# Side-chain substitutions in a minibinder against a bacterial SnoaL-like protein

The binder covers a patch of strands and adjoining loops on a bacterial SnoaL-like domain-containing protein. Hydrophobic side chains make up much of this surface, with acidic and basic residues around them. The binder has 92 residues and meets the target mainly through the first and third of its three helices.

Target sequence: MSEPLVVALSKRQLEAYNRADLDAFCACYHADVMVLDHEGTCTTRGMDAFRERYRTMFDAHRDVHGRVDERIVLGEHVVELEHWSRVRKDTGERVSGTVVVRYTEQDGLIRIAEFLRPRG

Starting binder sequence: DFEEAILRLADRLFRALRSDDPDFEGEAKEILRALERLSRRVRRRRRRRRRRNGDDFDDEAAADDEQLRHFLRALRILRKILRFFLRHQENQ

Predicted structure:
């Protein structure tokens, strides 16, 4: 059975993320992409800003890795619990965390990414 | 409608995760209880459908069972998310 497009996109962008492949990563996203933080505030809007955000992140880190064990399709969304880690190039420090991500597809691409993380 | 109920609880979960409400634990526990109640309703529906059809499934019965299984998986994952954030709060 074919999986929903938003699930396929979320997997494809994660594979690109784990390769630090900026072009393949951005290709999964809509030209009008929005990134929302845990308060619902749009922190990144449009492909130019989106690409620059991730270019900066990939340039500043090595061993960038995300792992998603389970995905939920809820209507037009996919919801994931992602465990991420990376090493800061400037200090050598490994940083890691866990975030809930909800992706919304529009026009065959990811239009909205909402990131939620534990408080405190 | 099970799907609509699941979507409403997911919405409630996301609003709770975005809130700075100091009583997150109380709201999360309420959502967990609602998710478990809905899970029990879906499991009852699935058991009743299986008893009626036995081993003699047609395509419609198989599709119904697959959808109910999908709903149970969604509910399990939503509970997993809430339990993760509850554990994280307790470790702070």
């Amino acid at each position: 059975m074919s999986e929903p497009l938003v699930v396929a996109l979320s997997k494809r962008q994660l594979e690109a993320y784990n390769r630090a492949d900026l072009d393949a990563f951005c290709a999964c996203y809509h030209a009008d992409v929005m990134v929302l933080d845990h308060e619902g505030t749009c922190t990144t809007r449009g492909m130019d800003a989106f690409r620059e955000r991730y270019r900066t992140m990939f340039d500043a880190h090595r061993d960038v890795h995300g792992r998603v064990d389970e995905r939920i399709v809820l209507g037009e969304h996919v919801v994931e619990l992602e465990h991420w880690s990376r090493v800061r190039k400037d200090t050598g420090e490994r940083v890691s965390g866990t975030v809930v991500v909800r992706y919304t597809e529009q026009d065959g691409l990811i239009r909205i990414a909402e990131f939620l993380r534990p408080r405190g | 409608d099970f799907e609509e109920a699941i979507l409403r609880l997911a919405d409630r979960l996301f609003r709770a995760l975005r809130s700075d409400d100091p009583d997150f634990e109380g709201e999360a526990k309420e959502i967990l209880r609602a998710l478990e109640r809905l899970s029990r309703r879906v499991r009852r529906r699935r058991r009743r459908r299986r008893r009626r059809n036995g081993d003699d499934f047609d395509d419609e019965a198989a599709a119904d069972d697959e959808q109910l299984r999908h709903f149970l998986r969604a509910l399990r994952i939503l509970r997993k998310i809430l339990r993760f954030f509850l554990r994280h709060q307790e470790n702070q």

All structures and binding effects described here are computed predictions, and none comes from a laboratory measurement. Each round makes substitutions in the reference, the best design so far, and is compared with it.

Round 1. Three substitutions, R to Q at position 18, D to L at 20 and H to V at 70, are predicted to weaken binding greatly. In the reference, binder R18 forms a salt bridge with target E114, binder D20 lies near the similarly charged target E39, and binder H70 hydrogen-bonds to the backbone of target V73. The variant cannot be placed reliably on the target, and the loss cannot be traced to one substitution.

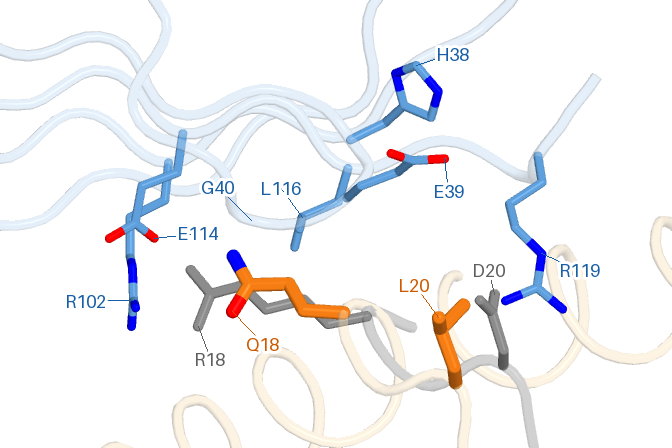
R to Q at 18 and D to L at 20 near target E39, R102 and E114, with old side chains gray, new ones orange and target residues blue. Each close-up shows one of several predicted models, with close polar atoms joined by dashes; the text counts only contacts that most of the models share.

Round 2. With D to I at position 21, predicted binding is reduced. This binder loop residue makes a backbone hydrogen bond to target R119 in the reference, while the variant's placement is uncertain. Aspartate often stabilizes turns, so a branched, nonpolar replacement may disturb the shape of the loop.

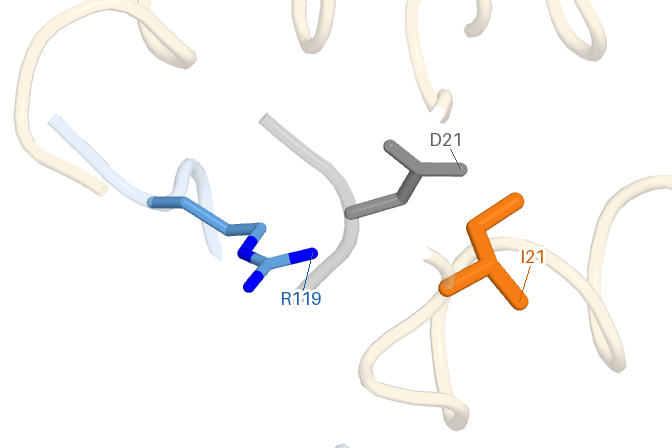
D to I at 21, beside target R119.

Round 3. The substitution D to W at position 11 comes out far behind in the prediction. The aspartate, in helix 1, only grazes target R102, and no dependable complex emerges with tryptophan. A bulky ring may not fit here, and it removes a negative charge next to the target's arginine.

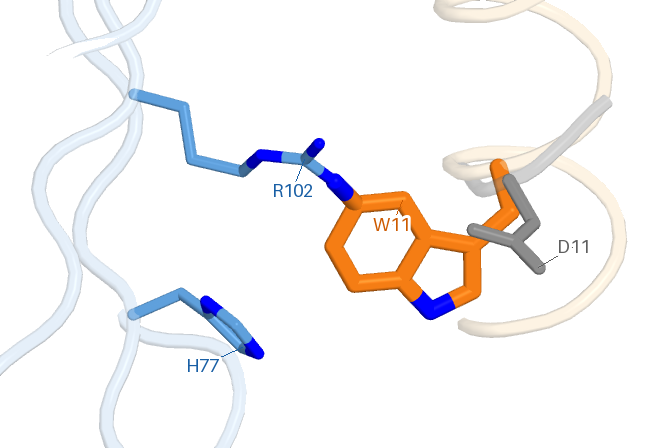
D to W at 11, with target H77 and R102.

Round 4. Combining D to R at position 11 with K to E at 80 is predicted to diminish binding sharply. The binding mode is unresolved, but both charge reversals look unfavorable. The first puts an arginine near target R102, and the second replaces a salt bridge between helix 3 and target E70 with a pairing of acids.

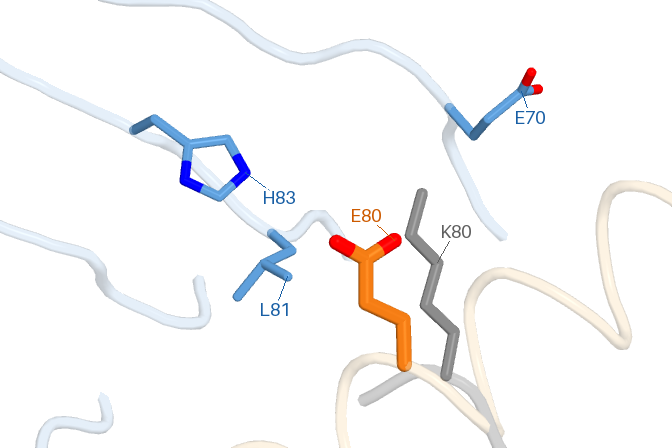
K to E at 80, with target E70, L81 and H83.

Round 5. The variant with K to R at position 80 is predicted to bind worse. Arginine keeps the salt bridge to target E70, and binder F85 gains contact with target L116, so the contacts do not explain the decline. Preserving the charge is evidently not enough.

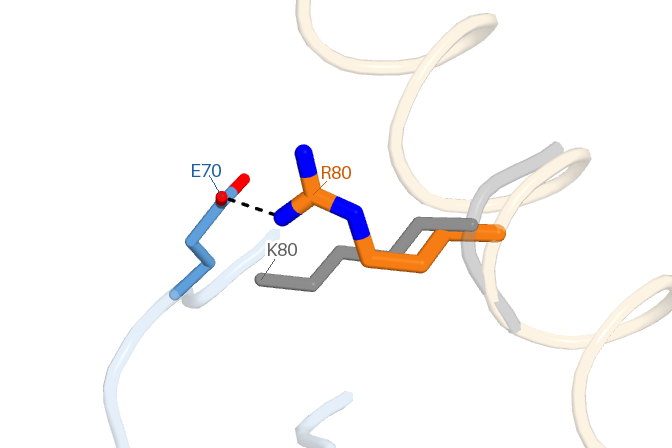
K to R at 80, beside target E70.

Round 6. Predicted binding is greatly reduced by F to M at position 14, D to S at 21 and I to M at 77. In the reference, binder F14 rests against target V79, R102 and L116, binder I77 against target E70 and I72, and the backbone of binder D21 bonds to target R119. The variant has no reliable placement. Flexible methionines may fill these sites less well, although the loop substitution could also contribute.

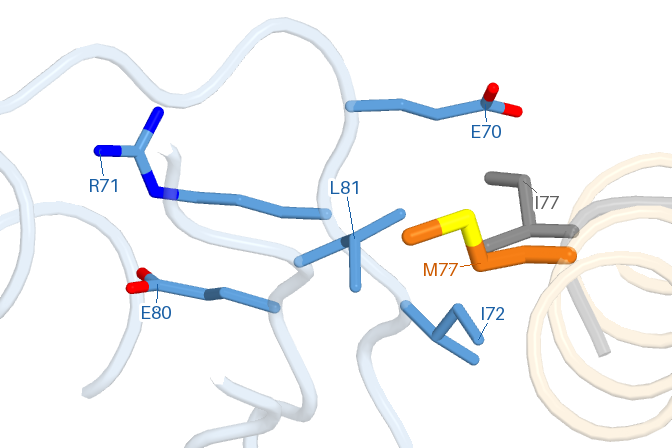
I to M at 77, with target E70, I72 and L81.

Round 7. Together, F to E at position 24 and R to A at 73 are predicted to weaken binding substantially. Binder F24, in helix 2, has no persistent contact with the target, while binder R73 hydrogen-bonds to the backbone of target R71. The complex becomes uncertain, perhaps because alanine cannot supply that bond or because glutamate unsettles the binder's own fold.

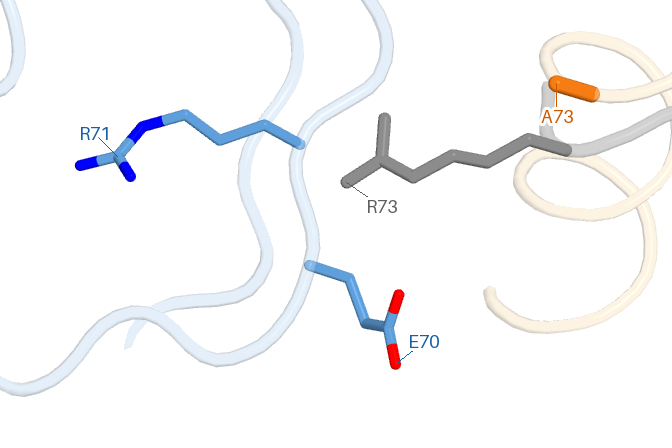
R to A at 73, with target E70 and R71.

Round 8. A variant carrying A to D at position 16, A to M at 74 and Q to Y at 92 is predicted to bind much worse. None of the original residues engages the target firmly: binder A16 makes no consistent contact, A74 brushes target I72 and L74, and the terminal Q92 brushes target R119 and G120. The larger side chains may cause crowding, but without a credible model of the complex the cause stays open.

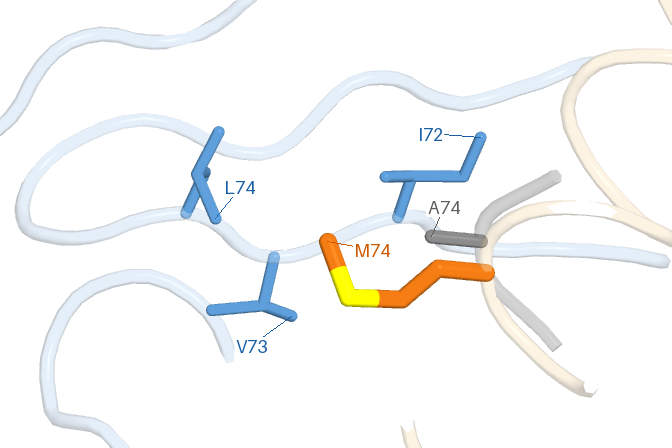
A to M at 74, with target I72, V73 and L74.

Round 9. The pair S to D at position 19 and Q to Y at 92 falls far behind in the prediction. Both binder positions lie near target R119, to which S19 makes a backbone hydrogen bond. Aspartate might seem a good partner for that arginine, yet the variant finds no well-defined position. Tyrosine at 92 is shared with round 8 but is not tested alone.

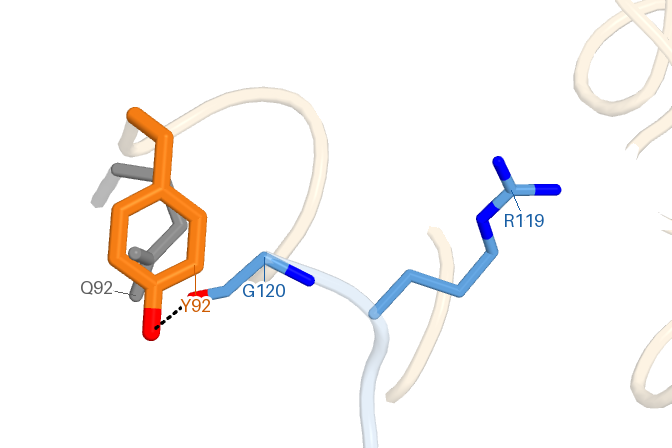
Q to Y at 92, with target R119 and G120.

Round 10. With I to V at position 6 and D to N at 20, predicted binding is improved. Valine, like isoleucine, only skims target L74. Asparagine removes the negative charge near target E39 and hydrogen-bonds to target R119, a plausible source of the gain, though neither substitution is isolated. Binder A10, K80 and I81 gain contacts with target L74, L81 and V100, respectively, while binder R18 loses contact with target H38. This design becomes the reference.

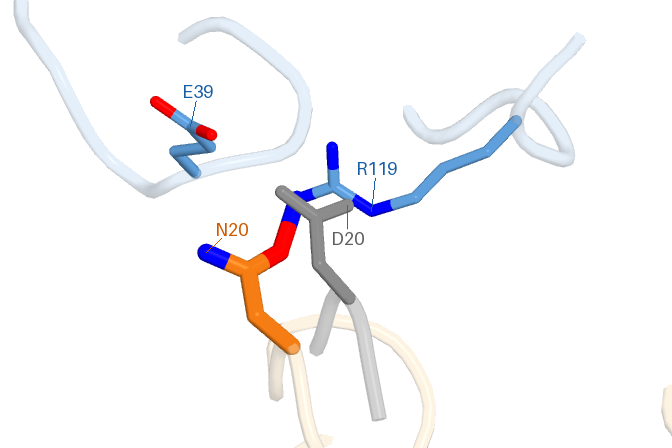
D to N at 20, with target E39 and R119.

Round 11. The substitutions F to M at position 14, I to V at 81 and Q to R at 92 are predicted to diminish binding greatly. Binder F14 and I81 both touch target V100 in the reference, so trimming them may leave a gap over the strands. Arginine at 92 also brings positive charge toward target R119. These remain conjectures, since the variant is not docked with confidence.

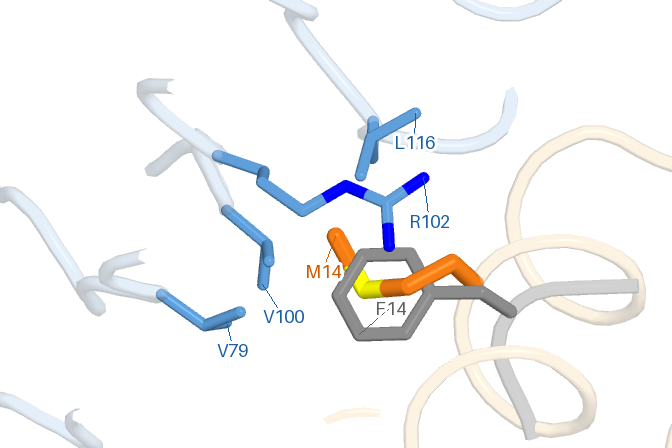
F to M at 14, with target V79, V100, R102 and L116.

Round 12. Predicted binding drops steeply with L to Y at position 7, F to A at 14 and I to E at 77. All three original residues make close contacts, binder L7 with target L74, F14 with the patch around target V100, and I77 with target E70 and I72. No trustworthy complex results. Alanine would leave a cavity, and glutamate would face both an acid and a hydrophobic side chain.

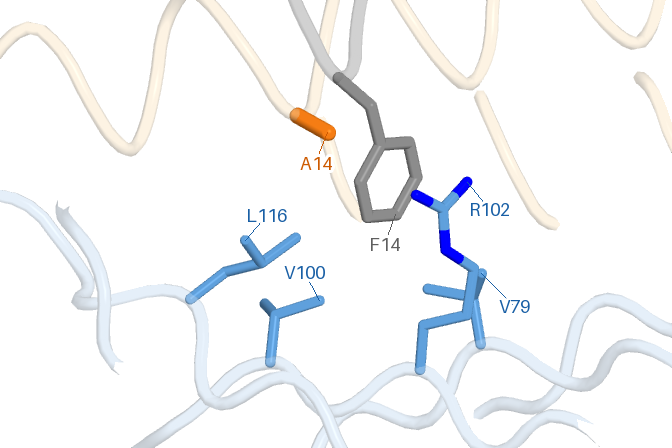
F to A at 14, with target V79, V100, R102 and L116.

Round 13. Introducing A to I at position 10, F to Y at 71 and E to K at 90 is predicted to strengthen binding. Where alanine sat against target L74, isoleucine lightly touches target I72, L74, V79 and R102. Positions 71 and 90 previously lacked stable contacts. Now the tyrosine rests on target L74, and the lysine meets target G120 and forms a hydrogen bond between its backbone and that of target R119. Binder D11 gains a salt bridge to target R102, although binder N20 and R73 lose their hydrogen bonds. Broader coverage may explain the gain, and all three substitutions pass into the reference.

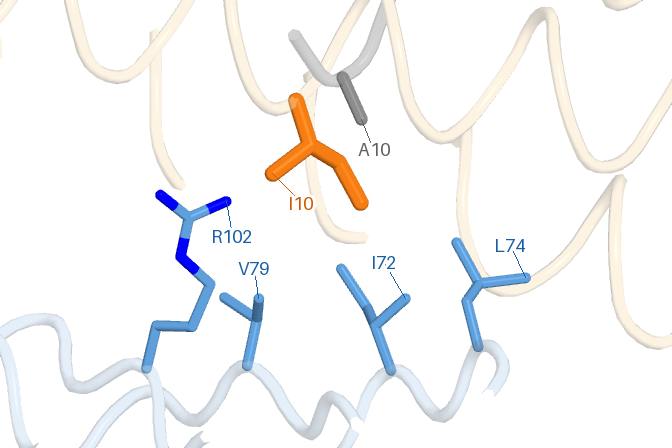
A to I at 10, with target I72, L74, V79 and R102.

Round 14. With F to Y at position 14 and L to D at 17, the design is predicted to bind worse. Tyrosine hydrogen-bonds to the backbone of target R102 and E114 but gives up the phenylalanine's contacts with target V79 and V100. Aspartate stays against target L116, placing a charge on a nonpolar surface, and loses the leucine's backbone bond to target R119. The new polar bonds apparently do not offset these costs.

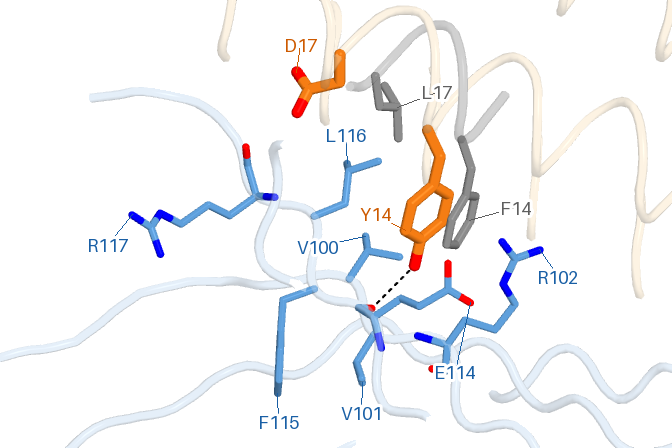
F to Y at 14 and L to D at 17, with target V100, R102, E114 and L116.

Round 15. On its own, L to V at position 17 is predicted to boost binding. Valine keeps the contact with target L116 but not the backbone bond to target R119. Binder N20 settles against target R119 and binder F84 against target L81, while binder F14 loses target V79, and binder A74 and L78 lose target I72. These mixed changes offer no clear explanation, though a smaller side chain that stays nonpolar may let the binder seat better. The valine is carried forward.

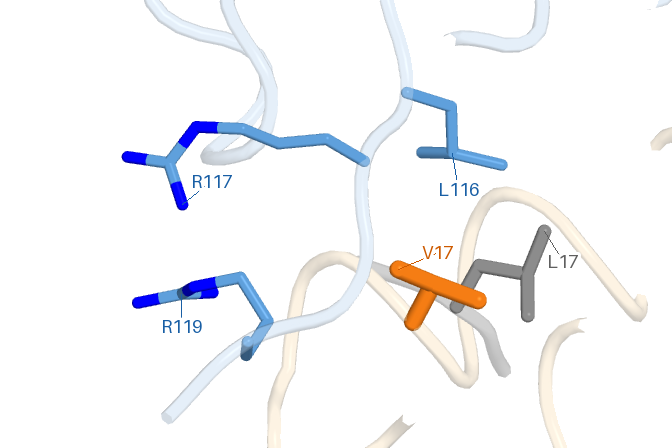
L to V at 17, with target L116, R117 and R119.

Round 16. The combination of E to A at position 3, L to R at 78 and K to R at 90 comes out far behind in the prediction. In the reference, binder E3 touches target L74 and hydrogen-bonds to the backbone of target G75, L78 grazes target I72, and K90 holds the end of the target chain. The variant's placement is unreliable. Losing the bond at position 3 or adding a charge beside target I72 could each be costly.

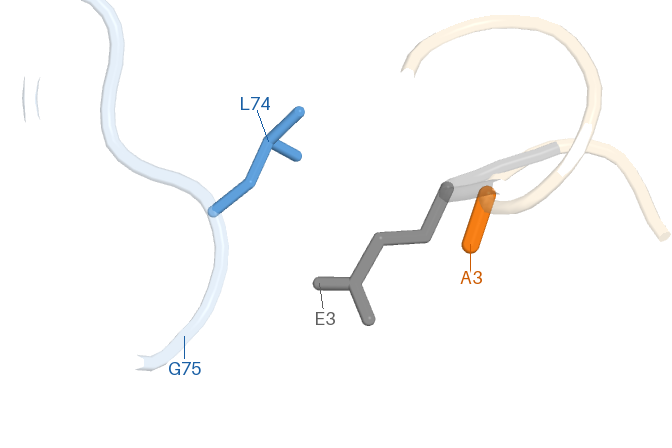
E to A at 3, with target L74 and G75.

Round 17. After R to Q at position 18, predicted binding is essentially unchanged. Glutamine retains the contacts with target E39 and G40 and the backbone bond to target R119, and adds target L116. It loses the salt bridge to target E114 but also the repulsion from target R102, and these effects may cancel. This hints that the other substitutions drove the loss in round 1, although the reference differed then. Arginine stays.

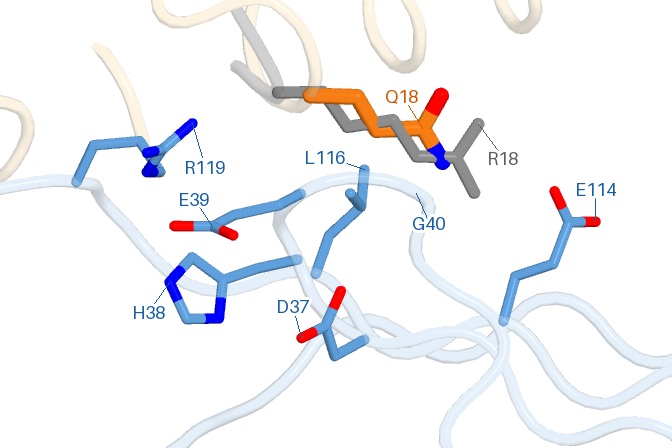
R to Q at 18, with target E39, G40, E114, L116 and R119.

Round 18. Pairing R to Q at position 18 with D to R at 55 comes out about level in the prediction. Glutamine behaves much as before and also touches target H38. Binder position 55 lies in a loop and makes no lasting target contact with either side chain, which may be why the charge reversal matters little. Neither substitution is kept.

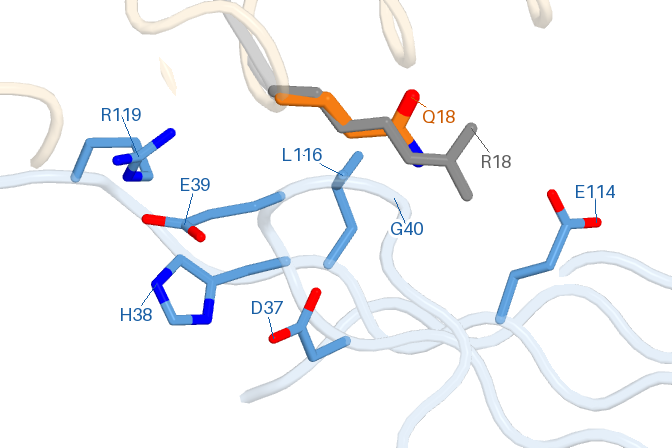
R to Q at 18, with target H38, E39, G40, L116 and R119.

Round 19. The substitution H to N at position 88 leaves predicted binding about the same. Both side chains lie against target P118, suggesting that this contact in helix 3 does not require a ring. The reference is retained.

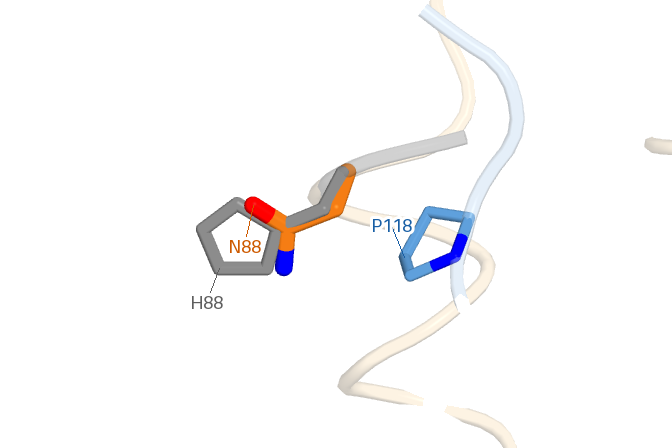
H to N at 88, beside target P118.

The best design overall is that of round 15, which is predicted to bind far better than the start and has a confidently modelled interface. It carries I to V at position 6, A to I at 10, L to V at 17, D to N at 20, F to Y at 71 and E to K at 90.

Final binder sequence: DFEEAVLRLIDRLFRAVRSNDPDFEGEAKEILRALERLSRRVRRRRRRRRRRNGDDFDDEAAADDEQLRHYLRALRILRKILRFFLRHQKNQ

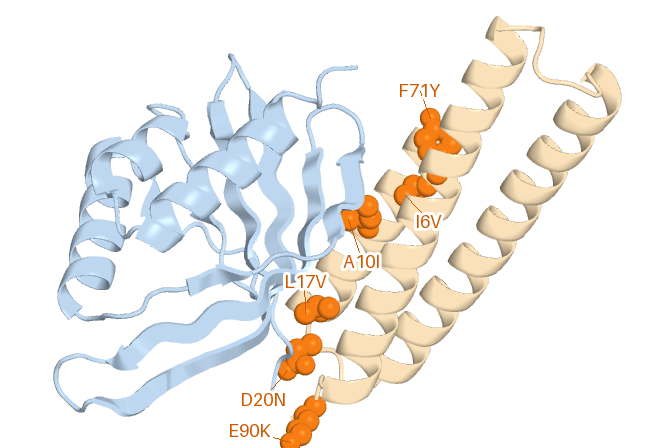
The final complex, with the target pale blue, the binder pale orange and side chains that differ from the start as orange spheres.

The predictions favor a binder that covers the target's strands with closely fitting, largely nonpolar side chains. Binder V6, L7 and Y71 surround target L74, while I10 meets target V79 and I77 meets target I72. Binder F14, I81 and F85 cover target V100, and F84 reaches target L81, T98 and P118. Against target L116, position 17 does better with valine than leucine. Every variant replacing F14 falls behind, though always alongside other substitutions.

Around this core, the predictions favor aspartate at binder position 11 opposite target R102, and lysine at 80, with R76, opposite target E70. Binder E3, H70, Q89 and K90 supply hydrogen bonds to the target backbone, and a neutral asparagine at 20 avoids repelling target E39. Position 18 tolerates glutamine, and 88 tolerates asparagine. The substitutions most clearly disfavored are tryptophan at 11, isoleucine at 21 and arginine at 80. Results from combined substitutions also argue against putting charges on the hydrophobic patch or matching the charge of target E70 or R102.